# Meeting a Charged Helical Face: An Antibody Fv Against a PaREP1 Family Protein

How should a binder treat an arginine that lies among greasy helical neighbours? It can offer a negative charge, lay a nonpolar side chain along the arginine's own carbon chain, or do both. That arginine belongs to our target, a PaREP1 family protein from Vulcanisaeta, and the sequence shown may be one domain of it.

Target sequence: MIRRDEELIKYLRDELPSRVGGALNGDGASVLSELSKLCVEALNRSCNALGVECGGDELTNAWRVMERVVELSNEFVLARYMAIVASSNFIASRANPVIVGMLGRDLLTCIEKVRVIILRMVEEGRPWREIYGLG

The binder is an antibody Fv, a heavy and a light variable domain.

Starting design: VH: EVQLVESGGGLVQPGGSLRLSCAASGFILSLLSMHWVRQAPGKGLEWVASIDADDGSTSYADSVKGRFTISADTSKNTAYLQMNSLRAEDTAVYYCARSFDFGTTPEERDLRLDYWGQGTLVTVSS VL: DIQMTQSPSSLSASVGDRVTITCRASQSISRGLAWYQQKPGKAPKLLIYSASTLQSGVPSRFSGSRSGTDFTLTISSLQPEDFATYYCQQGYSSPLTFGQGTKVEIK

Co-folded model of the target and the binder:
């Protein structure tokens, strides 16, 4: 059951993009950590709207929500981005700038896909795969 | 702190070439789109070229297409504008600027230039 | 290409005045409009994006609005430091295009 949530819609449409822009005003390792935190936050804030029980820690909740997003969207690539999210602090302190850039681009893509998919589903009250016929 | 510093401007004869550099600091250049915008003396702003961080694709204003090439070197955190076959009408201050492409859909596309360098002057004259 | 028609080309106003600058797009650009301030010898500075969202660090006397393809920048109480040229820019589609500018002069 997908529930309309006006606060979540405002967050995903307006606040999250602004916060991502702020995270990009850093260099080096902190960018990966900040983008990962925003991804986790966006997923945790979506628990109730997507009918996900979120009684665990934030990362566990984020994983459960991501599994639900994949189920509702058939965007299976999203699940592998959680590996970057889960290891971001380790990677950030050790990776060279080129690798940080590559993984940062992956996190940006993940956050944007999660944002757009959840936003549209909550606005329409329907699974993404039904709205767009994605299988 | 976010900074963009252009260099490489100067006086060049028509038909000549110059390469402009845009050194970025305070952010990872490859995570954002980079742009060149020029301003002829006493005139308004004209977009010249862009390089998209998402897929590395480039785009150019019709007035420079085929003559100018935008590129980036992620290891140096620097963007470039190679300008060939220069003409008098290319005389301008050239700014580099960055944009943030997150959240772009056809209905929400909203590309804006949130940080700019101080500019470098290119003069094309005989 | 989307043409941005900005008016007026210049204006004079006193400190404390309400100033309005308009920009019209040749076709729909949704909310994809930004406003910039440029002082002589300086690079442009982003003031407003998404038609009405104020950039961080920009004074609240600046505001933006949209009605269809007509966009407005308003300075509610003009200050001496607001003497500048203002540009609109559509960021909806390539190529990016700017209005021709509005020079604001303090009387």

The arginine is R105. Around it lie L24, G101, G104 and L108, and further along come E112, R115, R120, E124, W128 and Y132. Binder residues carry the prefix H: or L:, target residues carry none, and numbering simply counts along each chain. Every structure here is computed, and every change in binding is a prediction, not a measurement. Whether any of these designs really binds is unknown.

In the starting model, H:L31 in CDR-H1 packs on R105 and its neighbours, H:F102 in CDR-H3 reaches from P17 to R115, and H:E108 forms a salt bridge with R115. This is the first incumbent.

## H:G26->Q + H:I28->R

What happens when the start of CDR-H1 becomes larger and more polar? In the incumbent, H:G26 shares a backbone-to-backbone hydrogen bond with G26, and H:I28 packs on D27 and V31. The mutant replaces both.

Its predicted affinity falls, and the incumbent stays. H:Q26 keeps the backbone bond, but H:R28 only grazes D27. The pose shifts, and H:F102 loses P17, V20 and I111. Perhaps the charged arginine is a poor replacement for isoleucine beside V31.

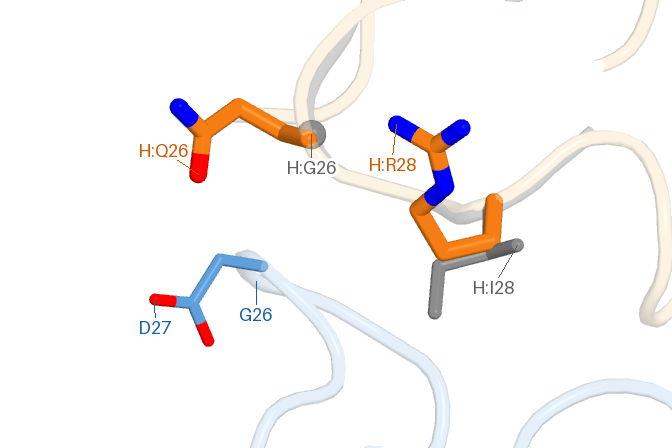
Old side chains in gray and new ones in orange show H:G26->Q + H:I28->R near target residues G26 and D27, in blue. Throughout, dashed lines are the polar contacts of just the one model drawn; only those that persist from model to model count as bonds in the text.

## H:F102->H + H:G103->Y

Can a different ring do the work of H:F102? The phenylalanine packs on P17, V20, I111, E112 and R115, while the backbone of its neighbour H:G103 hydrogen-bonds to E112 and R115. Histidine and tyrosine take their places.

This mutant scores below the incumbent in predicted affinity, so neither substitution is kept. H:H102 makes only slight contact with L108 and E112, and H:Y103 brushes E112 without the backbone bonds. Histidine is more polar than phenylalanine, which probably suits the greasy part of this patch less well.

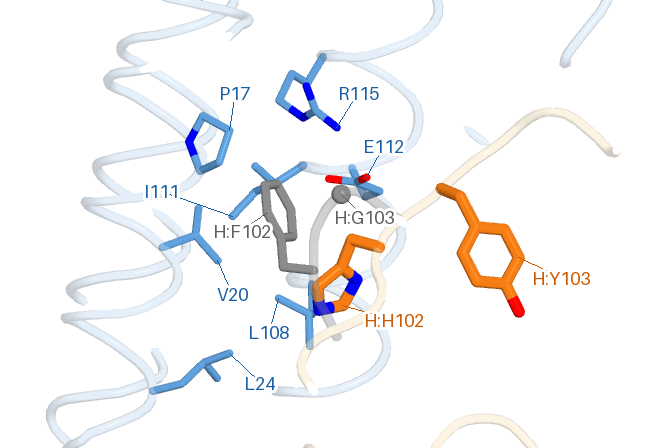
H:F102->H + H:G103->Y, with target residues P17, V20, L24, L108, I111, E112 and R115.

## H:G56->L + H:F100->M

Does CDR-H3 need an aromatic ring against L24? H:F100 packs there and on G21. The mutant puts methionine in its place and also changes H:G56, a CDR-H2 residue with no steady target contact, to leucine.

Predicted affinity rises, and both substitutions carry forward. H:M100 still packs on L24, while H:L56 finds no steady partner. The pose shifts: H:T105 now packs on I117 and H:E107 on Y132, though H:E107 also sits near the like charge of E75. Methionine's flexible chain may fit L24 in this new pose, but the pair was tried together and the credit can't be divided.

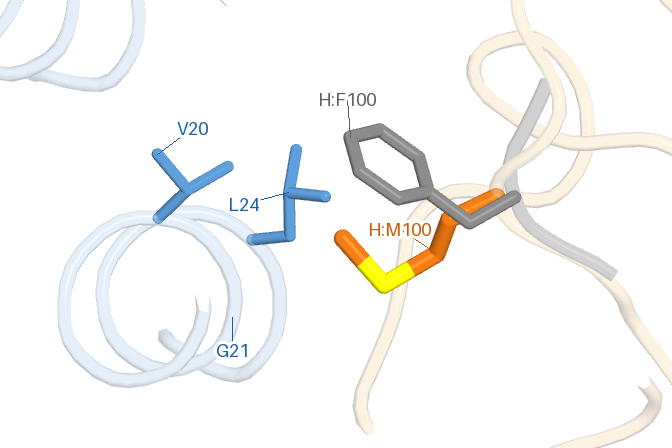
H:F100->M, with target residues V20, G21 and L24.

## H:A53->G + H:G103->D

What can substitutions do where there is little contact to change? H:A53 in CDR-H2 has no steady target contact, and H:G103 now only grazes K113. The mutant makes them glycine and aspartate.

The mutant scores above the incumbent in predicted affinity and replaces it, with both changes carried forward. Yet neither new residue holds a steady contact, so the contacts don't explain the gain.

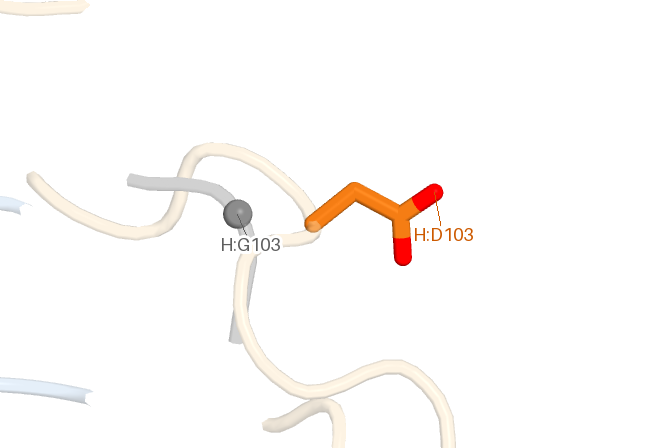
H:G103->D, with no target residue close enough to be drawn.

## H:F27->Y + H:L31->V

How much does one carbon matter beside R105? H:L31 now packs on G104 and R105, and H:F27 lightly touches L24. Valine and tyrosine replace them.

Predicted affinity drops sharply, and the incumbent holds. H:V31 keeps R105 but loses G104, and H:Y27 has no steady contact. H:R112 gains a salt bridge with E112, while L:R31 loses its own with E124. Valine's shorter side chain may simply reach less of the surface, although the tyrosine could share the blame.

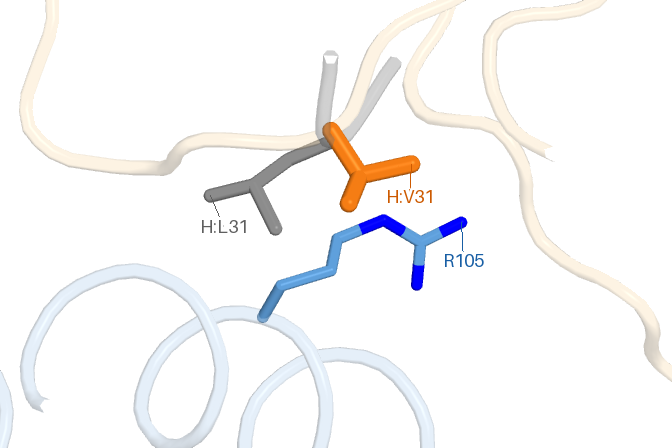
H:L31->V, with target residue R105.

## H:L31->D + L:S56->L

If R105 is positive, why not face it with an acid? Here H:L31, packed on G104 and R105, becomes aspartate, and L:S56 in CDR-L2, which just meets S18, becomes leucine.

The result is a large decrease in predicted affinity, and neither change is adopted. The model settles on no firm placement for this mutant, so its contacts can't be read. One inference is that opposite charge doesn't make up for the lost nonpolar packing.

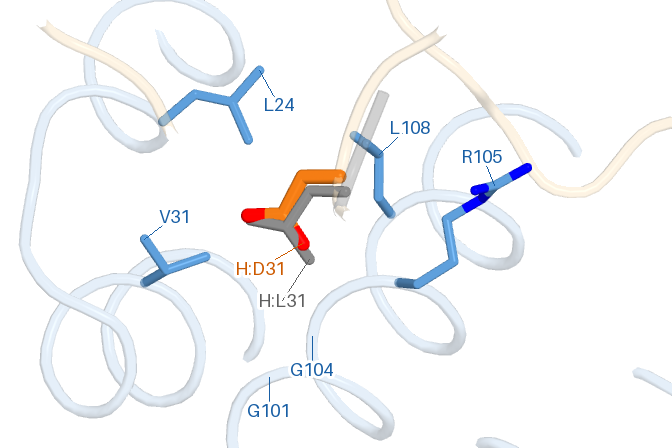
H:L31->D, laid onto the earlier design's pose, with target residues L24, V31, G101, G104, R105 and L108.

## H:G26->P + L:T53->N

Could a rigid residue serve at H:G26, which now lightly touches L24 and N25? The mutant tests proline there, along with asparagine for L:T53, a CDR-L2 residue packed on R13.

Predicted affinity holds about level, so the incumbent remains. H:P26 packs on G26 and D27, H:V2 packs on N25, and H:R98 hydrogen-bonds to N25. Against that, L:N53 touches R13 and R115 only weakly. Gains on one side may offset losses on the other.

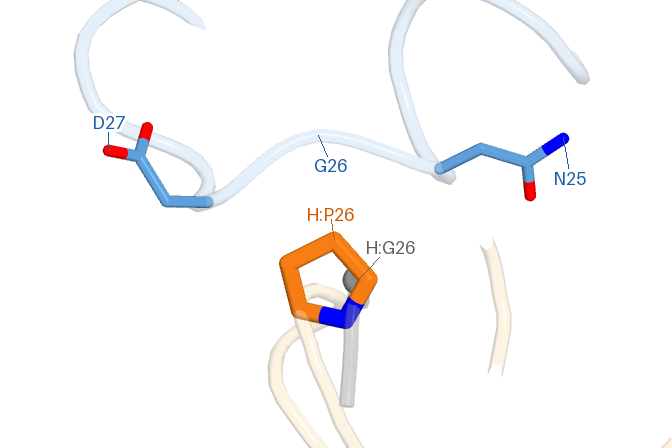
H:G26->P, with target residues N25, G26 and D27.

## H:F102->L + H:R112->Y

Is bulk alone enough at H:F102, which now packs on R105 and L108? Leucine tests that, while tyrosine removes H:R112, whose positive charge sits close to that of R115.

Predicted affinity falls a long way, and the incumbent stays. The surprise is that H:L102 keeps R105 and L108 and adds E112. H:Y112 has no steady contact, and L:R31 loses its salt bridge with E124. That lost charge pairing may count for more than the relief near R115.

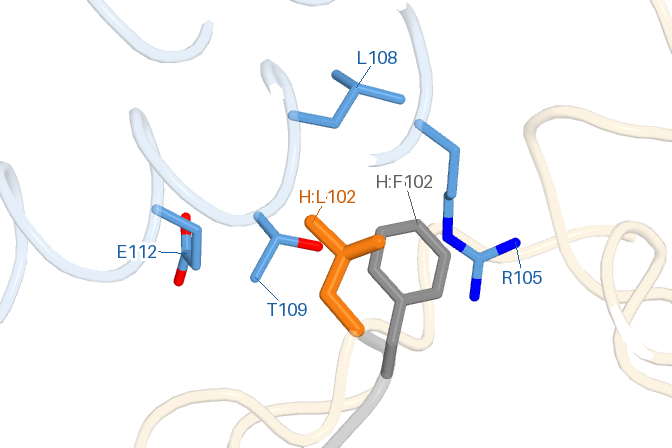
H:F102->L, with target residues R105, L108, T109 and E112.

## H:R98->M + H:E107->I

Would H:E107 do better without its charge? It packs on W128 and Y132 but lies near the like charge of E75. Isoleucine replaces it, and methionine replaces H:R98, which has no steady target contact.

This mutant scores far below the incumbent in predicted affinity and is set aside. No firm placement emerges, so there are no new contacts to explain the fall. Removing an apparent repulsion, at least in this pairing, brings no predicted benefit.

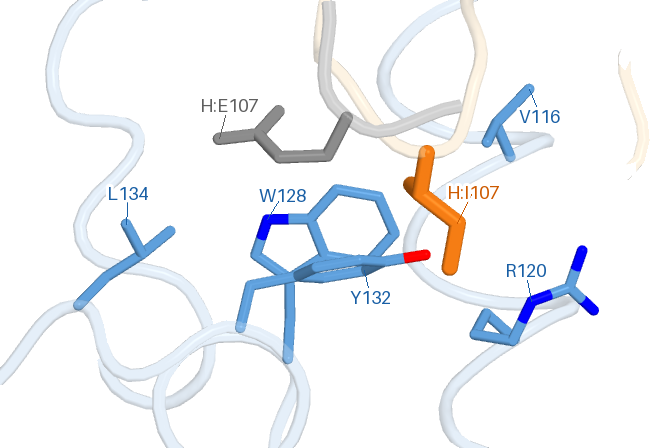
H:E107->I, laid onto the earlier design's pose, with target residues V116, R120, W128, Y132 and L134.

## H:F102->H + H:T105->K

Histidine returns at H:F102, now in a different pose: what does it do against R105 and L108? Beside it, H:T105, packed on W128, becomes lysine.

Predicted affinity decreases greatly, and neither substitution enters the incumbent. The model again finds no dependable arrangement. Histidine's polarity may weaken the packing on L108, but lysine changes a second contact at once, so the cause stays shared.

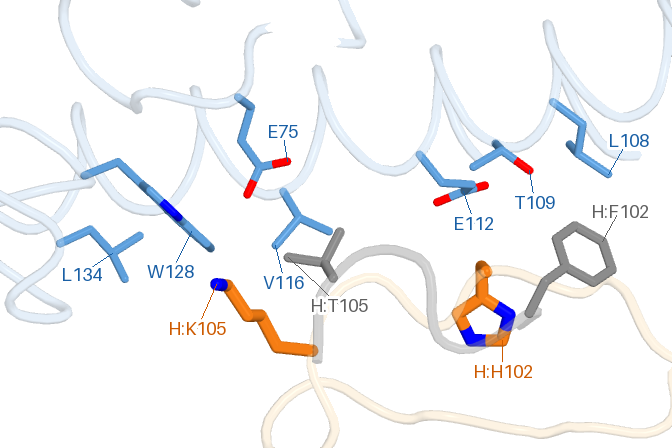
H:T105->K + H:F102->H, with target residues E75, L108, T109, E112, V116, W128 and L134.

## H:F27->P + H:E107->P

What do two prolines do, one in each of two loops? H:F27 just reaches L24, and H:E107 packs on W128 and Y132 near E75.

The predicted loss of affinity is large, and the incumbent is unchanged. H:P27 actually packs on L24 and V31, and H:D101 gains a salt bridge with R105. But H:P107 keeps only Y132, H:F102 leaves R105, and H:T104 loses T109 and K113. Proline's rigidity may disturb CDR-H3, at a cost greater than the new contacts repay.

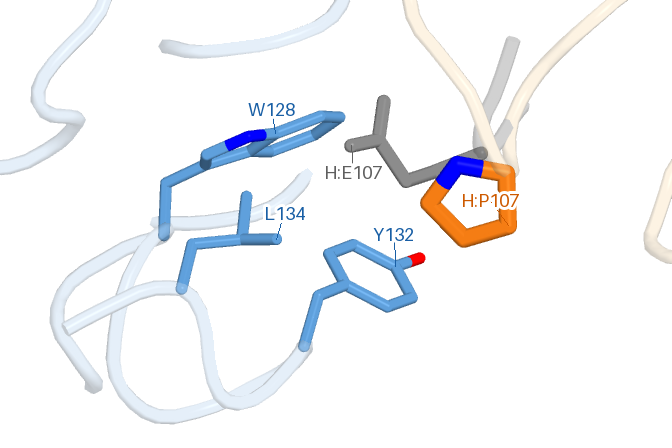
H:E107->P, with target residues W128, Y132 and L134.

## H:F102->L + H:E108->D

Can an acid be shortened if its charge is kept? H:E108 now packs on V116, R120, W128 and Y132, with a salt bridge to R120 and a hydrogen bond to Y132. It becomes aspartate, while H:F102, on R105 and L108, becomes leucine.

Predicted affinity falls steeply, so both originals stay. H:D108 keeps the salt bridge but none of the packing, and H:L102 still covers R105 and L108 and adds T109. Aspartate is shorter by one carbon, which probably limits its reach.

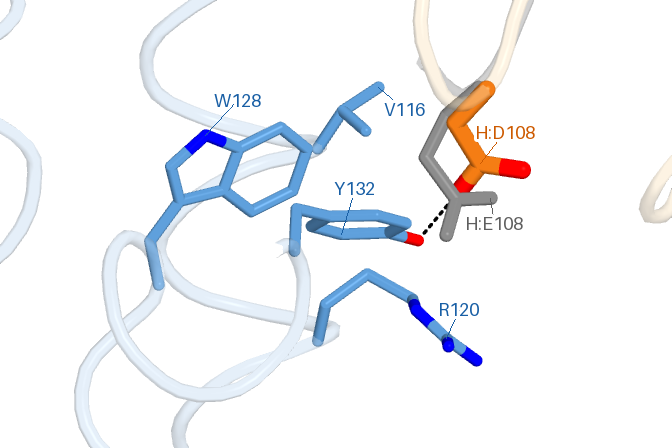
H:E108->D, with target residues V116, R120, W128 and Y132.

## H:L31->K + H:R98->L

What if H:L31, on G104 and R105, becomes long and positive? Lysine takes its place, and leucine replaces H:R98, which has no steady contact.

The mutant scores far below the incumbent in predicted affinity, and nothing carries over. Its placement is unresolved. Lysine would bring a like charge towards R105, a plausible reason for the fall.

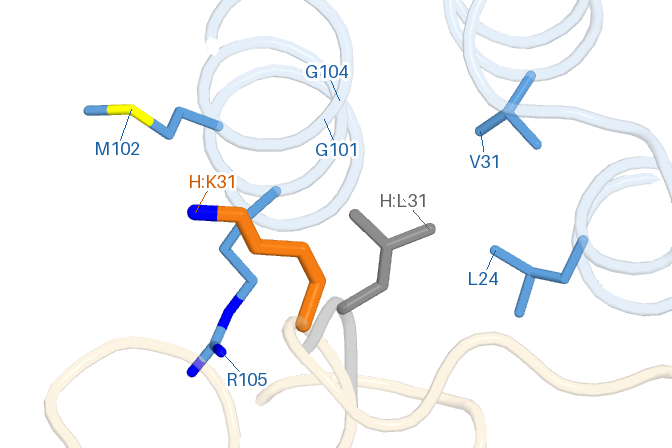
H:L31->K, laid onto the earlier design's pose, with target residues L24, V31, G101, M102, G104 and R105.

## H:F27->I + H:D54->E

Does a longer acid serve R105 better? H:D54 in CDR-H2 packs on it, and glutamate keeps the charge. Isoleucine also replaces H:F27, which lightly meets L24.

Predicted affinity again falls by a large margin, leaving the incumbent in place. H:E54 still packs on R105, H:I27 still skims L24, and the backbone of H:S30 gains a hydrogen bond to R105. H:F102, however, trades R105 for E112. The extra length may crowd R105, but the direct contacts alone don't account for so large a drop.

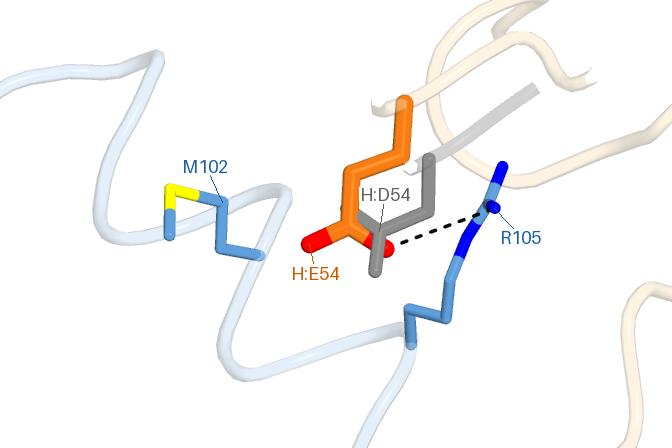
H:D54->E, with target residues M102 and R105.

## H:I28->V + H:S30->E

Do small contacts at the edge matter? H:I28 grazes G26, D27 and G28, and H:S30 grazes R105. Valine trims the first, and glutamate offers the second a negative charge.

Predicted affinity decreases, and the incumbent survives. H:V28 loses D27, and H:E30 touches R105 no more firmly than serine did. L:R31 also loses its salt bridge with E124, a likely part of the cost.

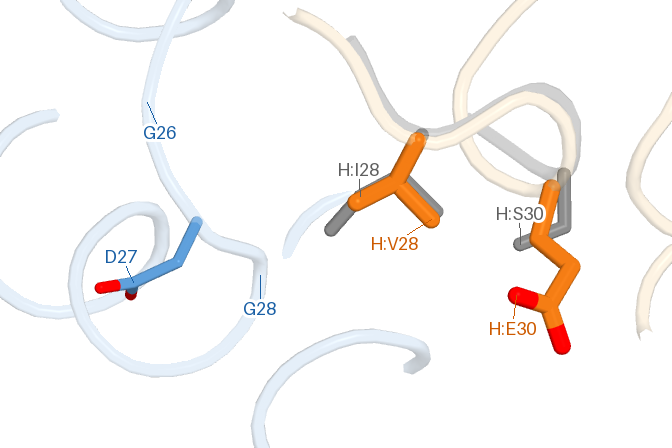
H:I28->V + H:S30->E, with target residues G26, D27 and G28.

## H:M100->F + H:E108->D

What if phenylalanine goes back in at position 100? H:M100 packs on L24 and L108. The same mutant shortens H:E108, with its packing, salt bridge to R120 and hydrogen bond to Y132, to aspartate.

Predicted affinity drops far below the incumbent's, and both substitutions are refused. H:F100 packs on V20, G21 and L24, but H:D108 has no steady contact. The pose shifts, and R105 loses both H:D52's salt bridge and H:F102's packing. The shorter acid may be unable to hold its end of the interface.

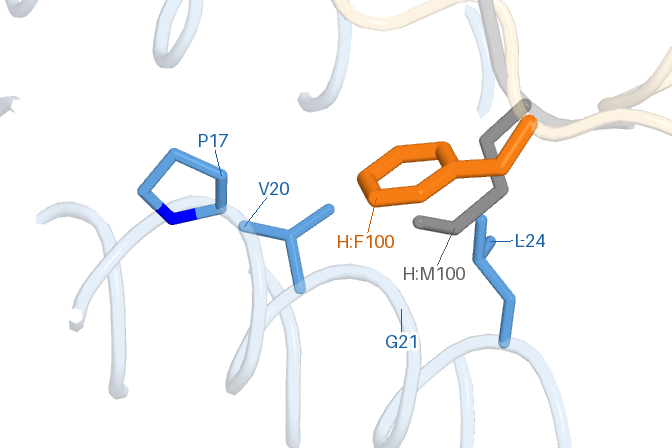
H:M100->F, with target residues V20, P17, G21 and L24.

## The design that remains

The overall best is the starting design with H:G56->L, H:F100->M, H:A53->G and H:G103->D. Its predicted affinity is far above that of the start.

Final design: VH: EVQLVESGGGLVQPGGSLRLSCAASGFILSLLSMHWVRQAPGKGLEWVASIDGDDLSTSYADSVKGRFTISADTSKNTAYLQMNSLRAEDTAVYYCARSMDFDTTPEERDLRLDYWGQGTLVTVSS VL: DIQMTQSPSSLSASVGDRVTITCRASQSISRGLAWYQQKPGKAPKLLIYSASTLQSGVPSRFSGSRSGTDFTLTISSLQPEDFATYYCQQGYSSPLTFGQGTKVEIK

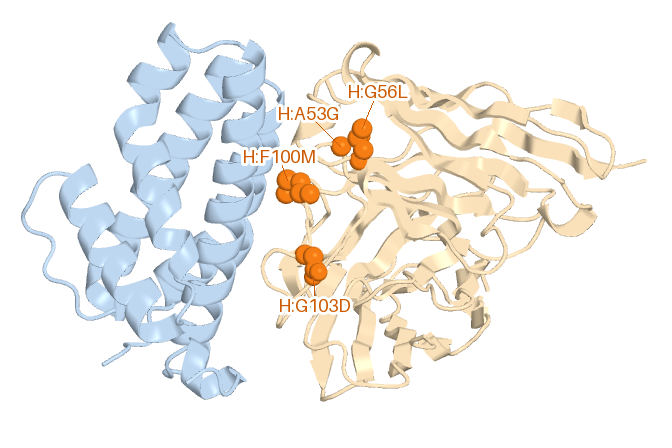
The whole final complex, with the target pale blue, the binder pale orange, and the side chains that differ from the start as orange spheres.

## What this target wants from a binder

Around R105, the predictions favor a mixture: acids at H:D52 and H:D54, with nonpolar packing from H:L31 and H:F102. At H:L31, valine, aspartate and lysine all lose heavily, which favors keeping leucine's size and greasiness, though each came with a partner. At H:F102, histidine and leucine both lose in every pairing, so phenylalanine is the safer choice even where leucine keeps the contacts.

Towards R120, W128 and Y132, they favor glutamate at H:E108, since both mutants with aspartate there fall far. H:E107 is also best left alone: isoleucine and proline fare badly despite the nearby E75. On the light chain, L:R31 pairs with E124, and that salt bridge is missing from several weaker-scoring mutants.

Against L24, methionine at position 100 belongs to the best design, but its share of the gain is not isolated. H:F27 touches little, yet all three of its replacements accompany large losses. The advice, then, is to avoid shortening the acid at H:E108, placing charge at H:L31, or judging a substitution by its own contacts alone.